Biochemist: A binder has to cover a site's greasy side chains while giving its polar groups something to replace water. How does a nanobody manage that on the FaeA-like protein from Serratia?

The target sequence is: MKYKKHNAAFDKVMTALQVLSRVDCCPPDTLPPRDKWPKTRDIADYCDTNIYVSRYYLMKLVKKKKAHVSSVPDQKSLRWCIATPTRGGDISQ

The starting nanobody is: QLQLVESGGGLVQAGGSMRLSCAASRNIVNLLMGWHRQAPGKQRELVAKIHETTIIYADSVKGRFTISRDNTKNTVYLQMNSLKVEDTAVYYCAATDPLEFEYYWGQGTQVTVSS

A model of the two together, with the target as the first chain:
């Protein structure tokens, strides 16, 4: 049963993270290298929207602990990765 | 509950082709569907995944493998061309609702590529 209800734009951003994240290529409880994480532009393109709308919802997901945000050294673009609720690893703050 | 059943595996010579099928027990239109593989002694890796019109391939199979689906038959396919010995693995079909964090897995089908 799907018991989470969100507006269409928020659901699209969540979907984009699930589709574009490469967590499924990684061992359990690990994340891909940060340079493999989708950029805000990648998410926006998947959602057929602009980077401002995408960043707004991506930050909401980070605040809800459903996404990670990071930067790549010597680059200023933010990168995003879905947070997997695996093996109790998402217990922290 | 979602059941996935793979078929089409077997023995093939290097350079050959093979098509895998994954039949789902219910509608897959909105699901994130994929193929993963696990070679002996290695960790499971993504091969390809598909959601709506978006398709993502692992770099090691790009240009040789094609994922597709037929929503009217609730079936996902993996066409494998120019097969290499390194493609030898158990191939698993996977599915998830993209708003969930839980995957459903098939039992797997063995693909063996001989030189």
């Amino acid at each position: 049963m799907k018991y989470k209800k969100h507006n269409a734009a928020f659901d699209k951003v969540m979907t984009a993270l699930q589709v574009l994240s490469r967590v499924d290529c990684c061992p359990p409880d690990t994340l891909p290298p940060r340079d493999k994480w989708p950029k805000t532009r990648d998410i926006a393109d998947y959602c057929d929207t602009n980077i401002y709308v995408s960043r707004y919802y991506l930050m909401k997901l980070v605040k809800k602990k459903k996404a990670h945000v990071s930067s790549v050294p010597d680059q200023k673009s933010l990168r995003w990765c879905i947070a997997t609720p695996t093996r109790g690893g998402d217990i922290s703050q | 509950q979602l059941q996935l059943v793979e078929s089409g595996g077997g023995l093939v010579q290097a350079g050959g082709s093979m098509r895998l099928s994954c039949a789902a027990s219910r509608n897959i239109v909105n699901l994130l569907m994929g193929w993963h593989r696990q070679a002996p002694g290695k960790q499971r890796e993504l091969v390809a995944k598909i959601h709506e019109t978006t398709i993502i391939y692992a770099d090691s199979v790009k240009g040789r493998f094609t994922i597709s689906r037929d929503n009217t038959k609730n079936t996902v396919y993996l066409q494998m061309n120019s097969l290499k010995v390194e493609d030898t693995a158990v191939y698993y079909c996977a599915a998830t609702d993209p708003l969930e964090f839980e995957y459903y897995w098939g039992q797997g089908t063995q693909v063996t590529v001989s030189s």

Structural biologist: We can compare each variant with the template, meaning the best design so far. All structures and outcomes here are computed, and none is confirmed by experiment. Numbering runs sequentially along each chain, without an antibody scheme.

Biochemist: What does Y103R do in the binder's CDR3?

Structural biologist: It is predicted to be neutral. Tyrosine has no consistent partner, while arginine forms a salt bridge with target D24. The cost of desolvating both charges may offset their attraction.

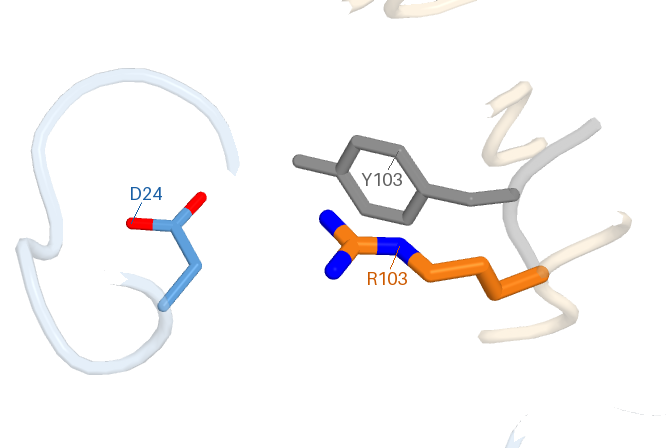
Y103R beside target D24, with the old side chain gray, the new one orange and target residues blue. The close-ups each come from a single predicted structure, whose polar contacts are dashed; the text goes by what most predictions agree on, which may be fewer bonds.

Biochemist: And E100F, in the same loop?

Structural biologist: Predicted affinity is about the same. Glutamate rests against target K2 and makes a backbone hydrogen bond to Q18; phenylalanine meets target Y3 instead. Even with added contacts elsewhere, it looks like an even trade.

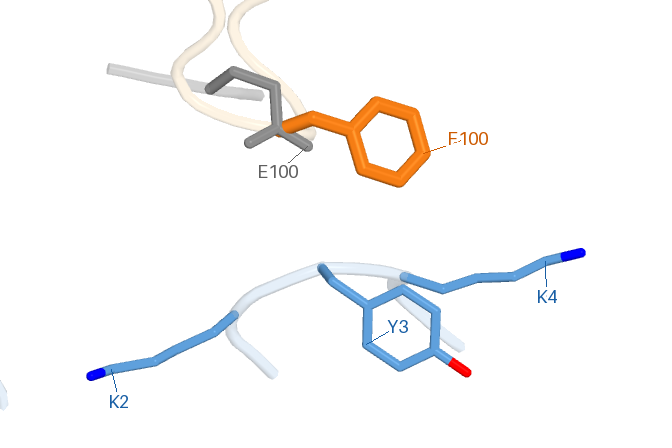
E100F with target K2, Y3 and K4, the old binder overlaid on the new pose.

Biochemist: What about D97S with F101Y?

Structural biologist: Predicted binding is essentially unchanged. Serine gives up a marginal contact with target Q18. The ring at binder 101 keeps target M14 but leaves I82 and P85, a loss this variant apparently tolerates.

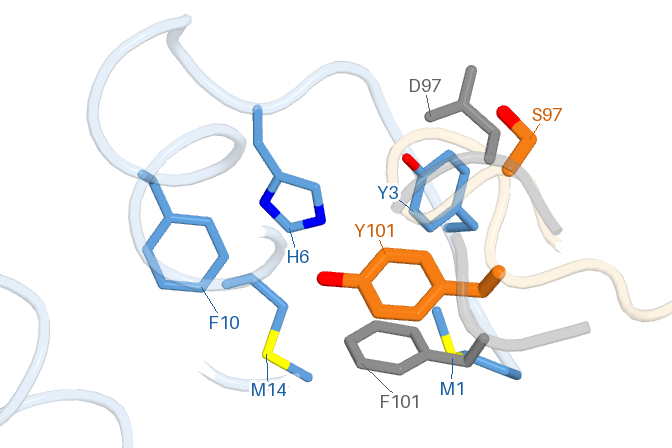
F101Y and D97S, overlaid near target Y3, H6, F10 and M14.

Biochemist: How does L32Y in CDR1 fare alongside E100S?

Structural biologist: It is predicted to bind far more weakly, and no reliable pose emerges. Binder L32 lies against target V19, where tyrosine may be too bulky, but I cannot separate that from replacing E100.

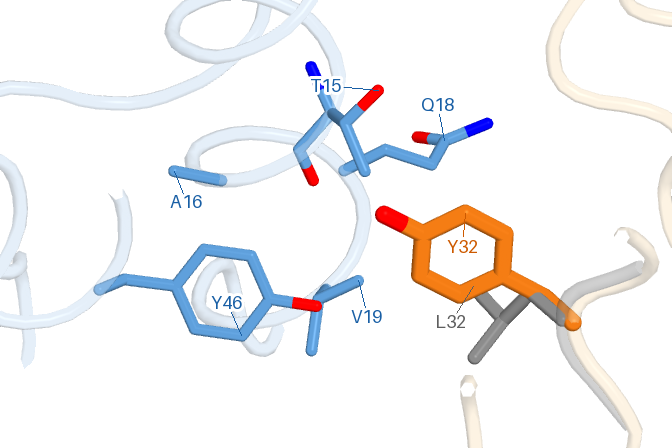
L32Y placed on the earlier pose, near target T15, Q18, V19 and Y46.

Biochemist: Back in CDR3, what of T96I and D97N?

Structural biologist: Together they are predicted to be neutral. A glancing contact with target Q18 passes from binder position 97 to 96, and neither new side chain gains a firm hold.

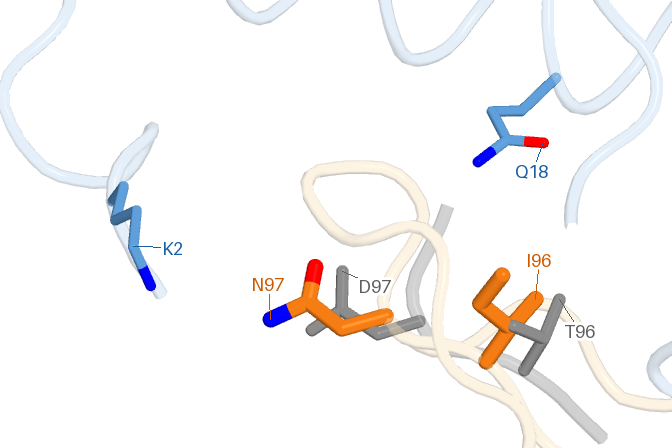
T96I and D97N with target K2 and Q18.

Biochemist: Suppose K49Y in CDR2 comes with D97K?

Structural biologist: Predicted affinity falls sharply, leaving the pose uncertain. Binder K49 donates hydrogen bonds to the backbone of target V19 and S21 and pairs with D24. Tyrosine probably cannot reproduce that ammonium-centred network, though D97K may also contribute.

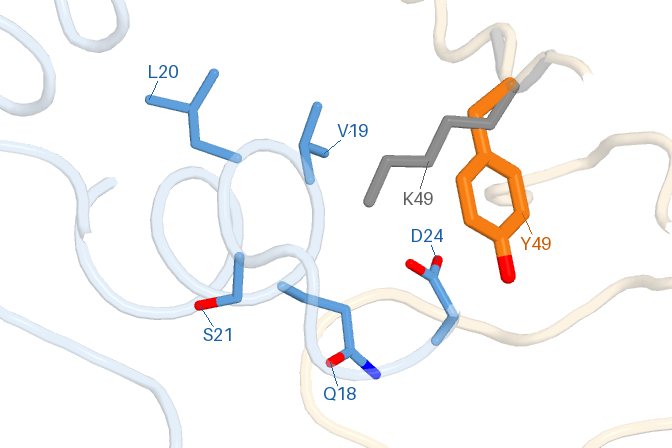
K49Y placed on the earlier pose, near target V19, S21 and D24.

Biochemist: And D97N with E100L?

Structural biologist: Predicted affinity holds level, so the starting design is still the template. Neither new residue keeps its predecessor's contacts. The pose shifts and binder Y57 gains a backbone hydrogen bond to target R22, perhaps compensating.

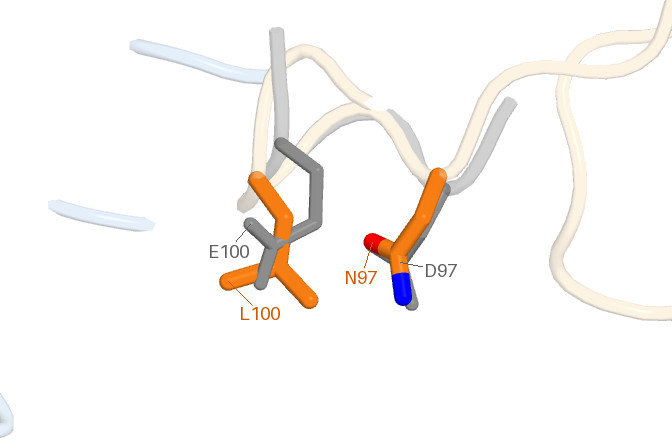
E100L and D97N, with the old binder overlaid on the new pose.

Biochemist: What happens with D97W?

Structural biologist: It is predicted to bind more tightly and becomes the template. Tryptophan only grazes target Q18, as aspartate does, so direct contact doesn't explain it. Elsewhere, binder L46 and Y57 gain backbone hydrogen bonds with target D24 and R22, respectively, and binder D59 forms a salt bridge with target K36. The edit may alter how the nanobody sits.

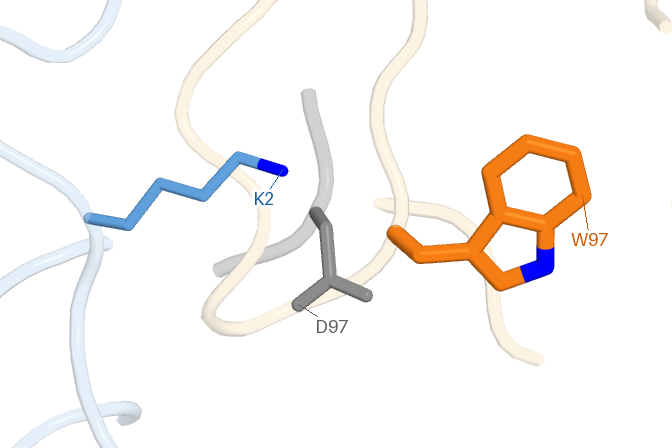
D97W with target K2.

Biochemist: How about its neighbours, P98L and L99F?

Structural biologist: They are predicted to destabilize the complex greatly. Position 98 still meets target T15, and 99 still meets Y3, D11, M14, T15 and Q18, so the contacts offer no explanation. The pose does move, possibly because the loop loses proline's rigidity or must accommodate a ring.

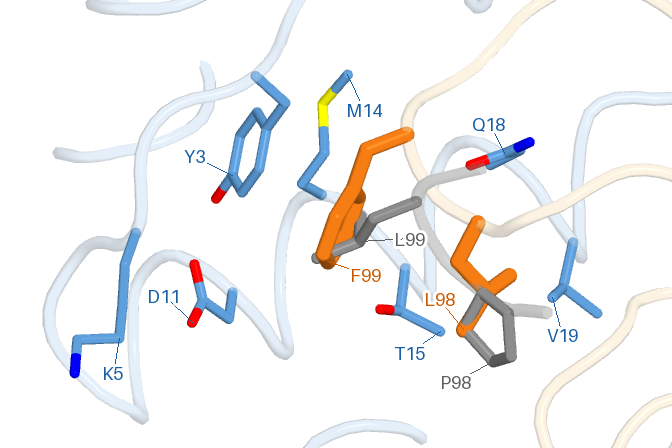
L99F and P98L among target Y3, D11, M14, T15 and Q18.

Biochemist: What do K49S and F101S do together?

Structural biologist: Predicted binding is much weaker, with no dependable placement of the binder. Serine is probably too short either to reach the target backbone as K49 does or to cover target Y3, M14, Q18, I82 and T84 as F101 does. Either loss could be responsible.

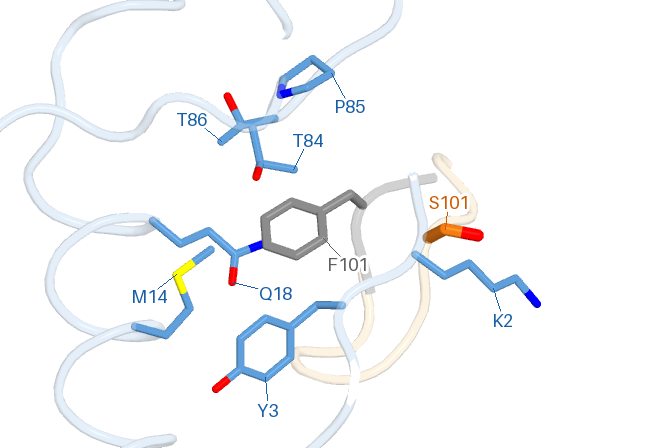
F101S placed on the earlier pose, near target Y3, M14, Q18 and T84.

Biochemist: And L99Y with Y103F?

Structural biologist: That variant is predicted to bind more weakly. Tyrosine at 99 reaches target H6 and keeps M14, but loses leucine's other contacts, including the backbone hydrogen bond to Q18. Position 103 also leaves target R87. Leucine may fit better, although neither edit is isolated.

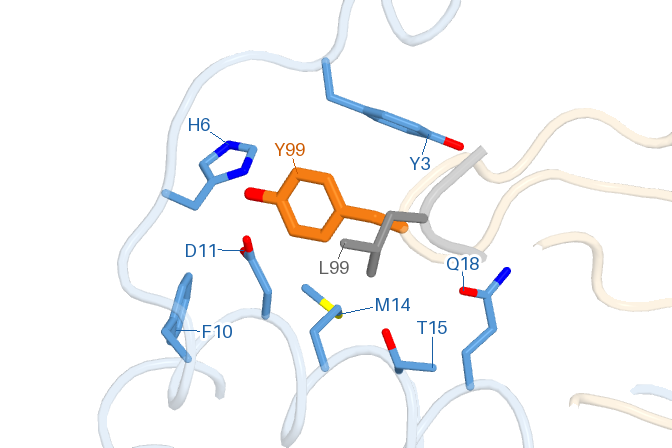
L99Y with target Y3, H6, D11, M14, T15 and Q18.

Biochemist: What about H51Y in CDR2 with E102L in CDR3?

Structural biologist: Predicted affinity rises, and both edits enter the template. Tyrosine stays against target V19 but lacks histidine's hydrogen bond to Y46, while neither residue at 102 has a lasting contact. Better nonpolar coverage or removal of a charge might help, but the contacts don't settle it.

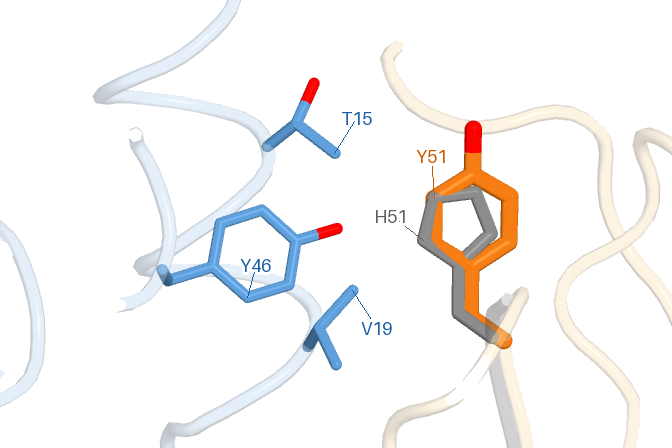
H51Y near target T15, V19 and Y46.

Biochemist: How do I56E and Y104H compare with that?

Structural biologist: They are predicted to be strongly deleterious, and the pose is unresolved. I56 in CDR2 lies along target R22, whereas binder Y104 has no regular partner. Glutamate might seem suited to arginine, but this spot may depend on nonpolar packing. Y104H could matter too.

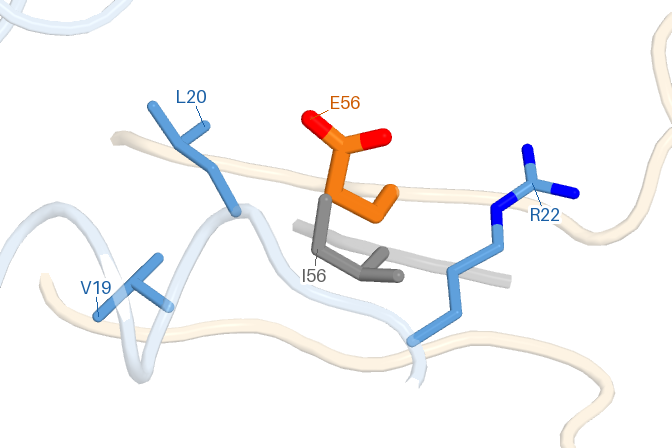
I56E beside target V19, L20 and R22.

Biochemist: What follows from T54L with Y103S?

Structural biologist: Predicted affinity falls steeply. Leucine extends this CDR2 position's reach from target V19 to L20 and Y46, but serine abandons target T86 and merely brushes G89 and D90. Binder K49 also loses its bond to the target Q18 backbone. The losses may outweigh the added packing.

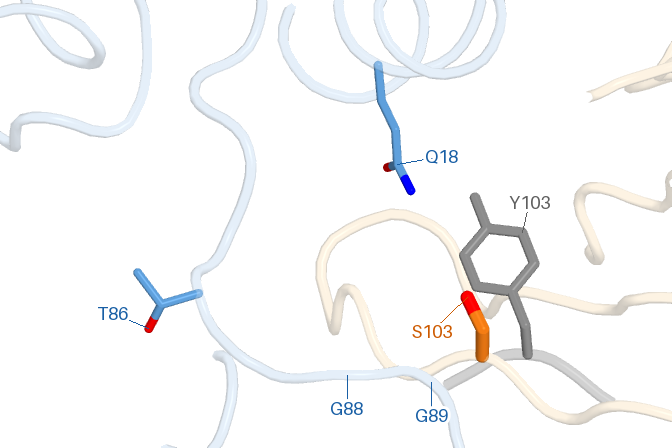
Y103S with target Q18, T86, G88 and G89.

Biochemist: And Y103Q alone?

Structural biologist: It is predicted to be neutral, so tyrosine stays. In a shifted pose, glutamine meets target P85 and pairs its backbone with T86 and G88. Binder L99 loses its hydrogen bond to target Q18, among other losses that may cancel the gain.

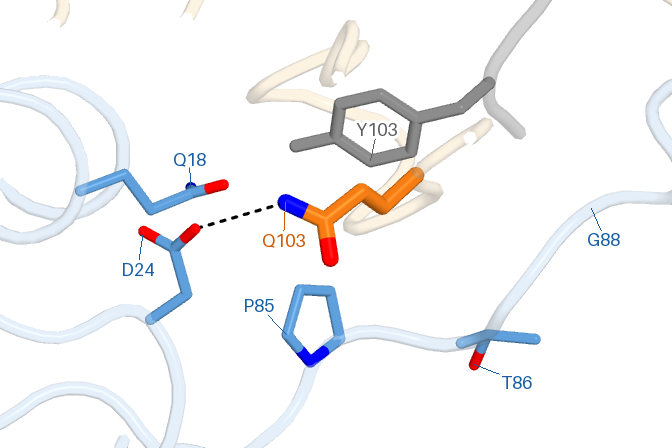
Y103Q near target P85, T86 and G88.

Biochemist: What of E52R in CDR2 with L102I?

Structural biologist: Predicted binding hardly changes. Arginine loses a faint contact with target Y46, and isoleucine picks up target I91. Position 52 may be too peripheral for charge reversal to matter.

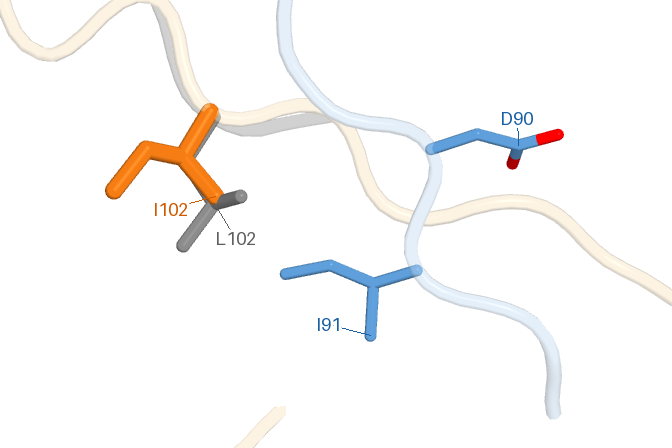
L102I beside target D90 and I91.

Biochemist: How does F101L with Y103F turn out?

Structural biologist: It is predicted to bind much more weakly. Binder F101 nestles among target Y3, M14, Q18, I82, T84 and T86, whereas leucine only skims Q18 and P85. That suggests the broad ring matters, though position 103 also loses target T86.

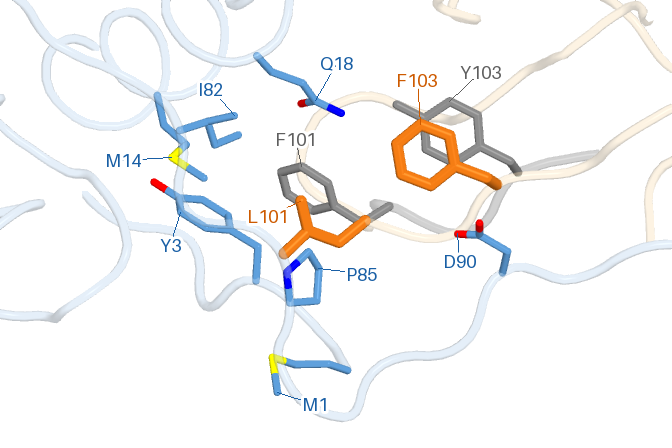
F101L and Y103F with target Y3, M14, Q18, I82 and P85.

Biochemist: What does Y103H do?

Structural biologist: It is predicted to destabilize the complex severely. Histidine keeps target T86 and even hydrogen-bonds to it, so the local contacts don't account for this. The cost may lie elsewhere: binder L32, L46 and I56 lose interactions with target Q18, D24 and R22, respectively.

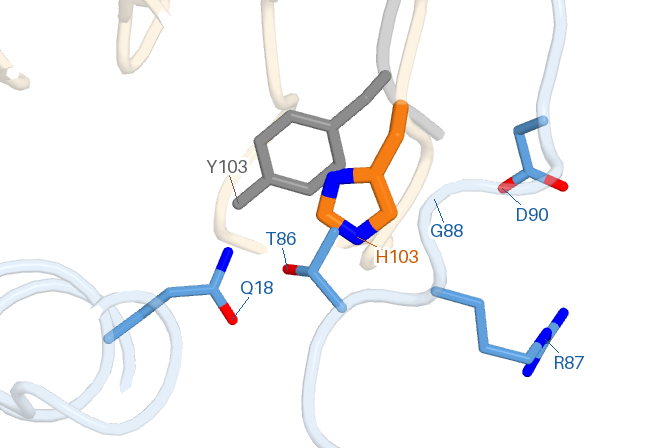
Y103H near target Q18, T86, R87 and G88.

Biochemist: And T96E with Y103R?

Structural biologist: The pair is predicted to be beneficial and is carried forward. Glutamate turns a slight contact with target Q18 into a hydrogen bond. Arginine leaves target T86, bonds backbone to backbone with G89 and I91, and takes over the D24 salt bridge from binder K49, despite the nearby positive charge of target R87. Y103R alone is neutral in the starting design, so any benefit from it may depend on E96 or the intervening edits.

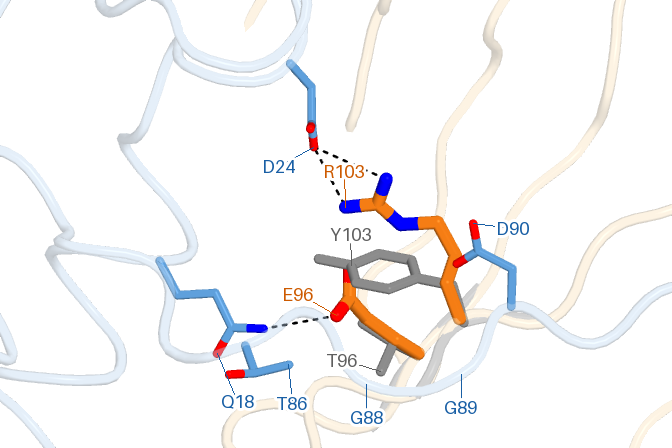
Y103R and T96E with target Q18, D24, T86 and G89.

Biochemist: Which design is best overall?

Structural biologist: That one, carrying H51Y, T96E, D97W, E102L and Y103R. It is predicted to bind far more tightly than the start, with a confidently modelled interface.

Its sequence is: QLQLVESGGGLVQAGGSMRLSCAASRNIVNLLMGWHRQAPGKQRELVAKIYETTIIYADSVKGRFTISRDNTKNTVYLQMNSLKVEDTAVYYCAAEWPLEFLRYWGQGTQVTVSS

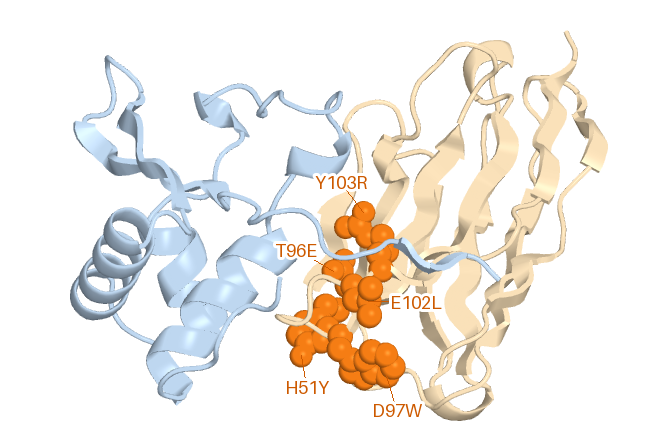
The final complex, with the target pale blue, the binder pale orange and side chains that differ from the start as orange spheres.

Biochemist: So what does this target want from a binder?

Structural biologist: The predictions favor nonpolar cover along the target helix containing M14 and V19. In the binder, leucine at 99 and an aromatic ring at 101 sit around target Y3 and M14. Binder L32, Y51 and T54 surround target V19, and binder I56 covers target L20 and R22.

They also favor polar anchors: lysine at 49 for the backbone of target Q18, V19 and S21, and glutamate at 96 together with arginine at 103 for target Q18 and D24. The framework contributes, with L46 against target D24, D59 pairing with target R22 and K36, and W105 bonding to the backbone of target I91. Tryptophan at 97 seems to help indirectly, while position 100 tolerates phenylalanine or leucine.

They disfavor histidine at 103. With less certainty, because the edits come in pairs, they also argue against replacing K49 or P98, shrinking F101, putting a charge at 56, combining leucine at 54 with serine at 103, and placing aromatic rings at 32 or 99.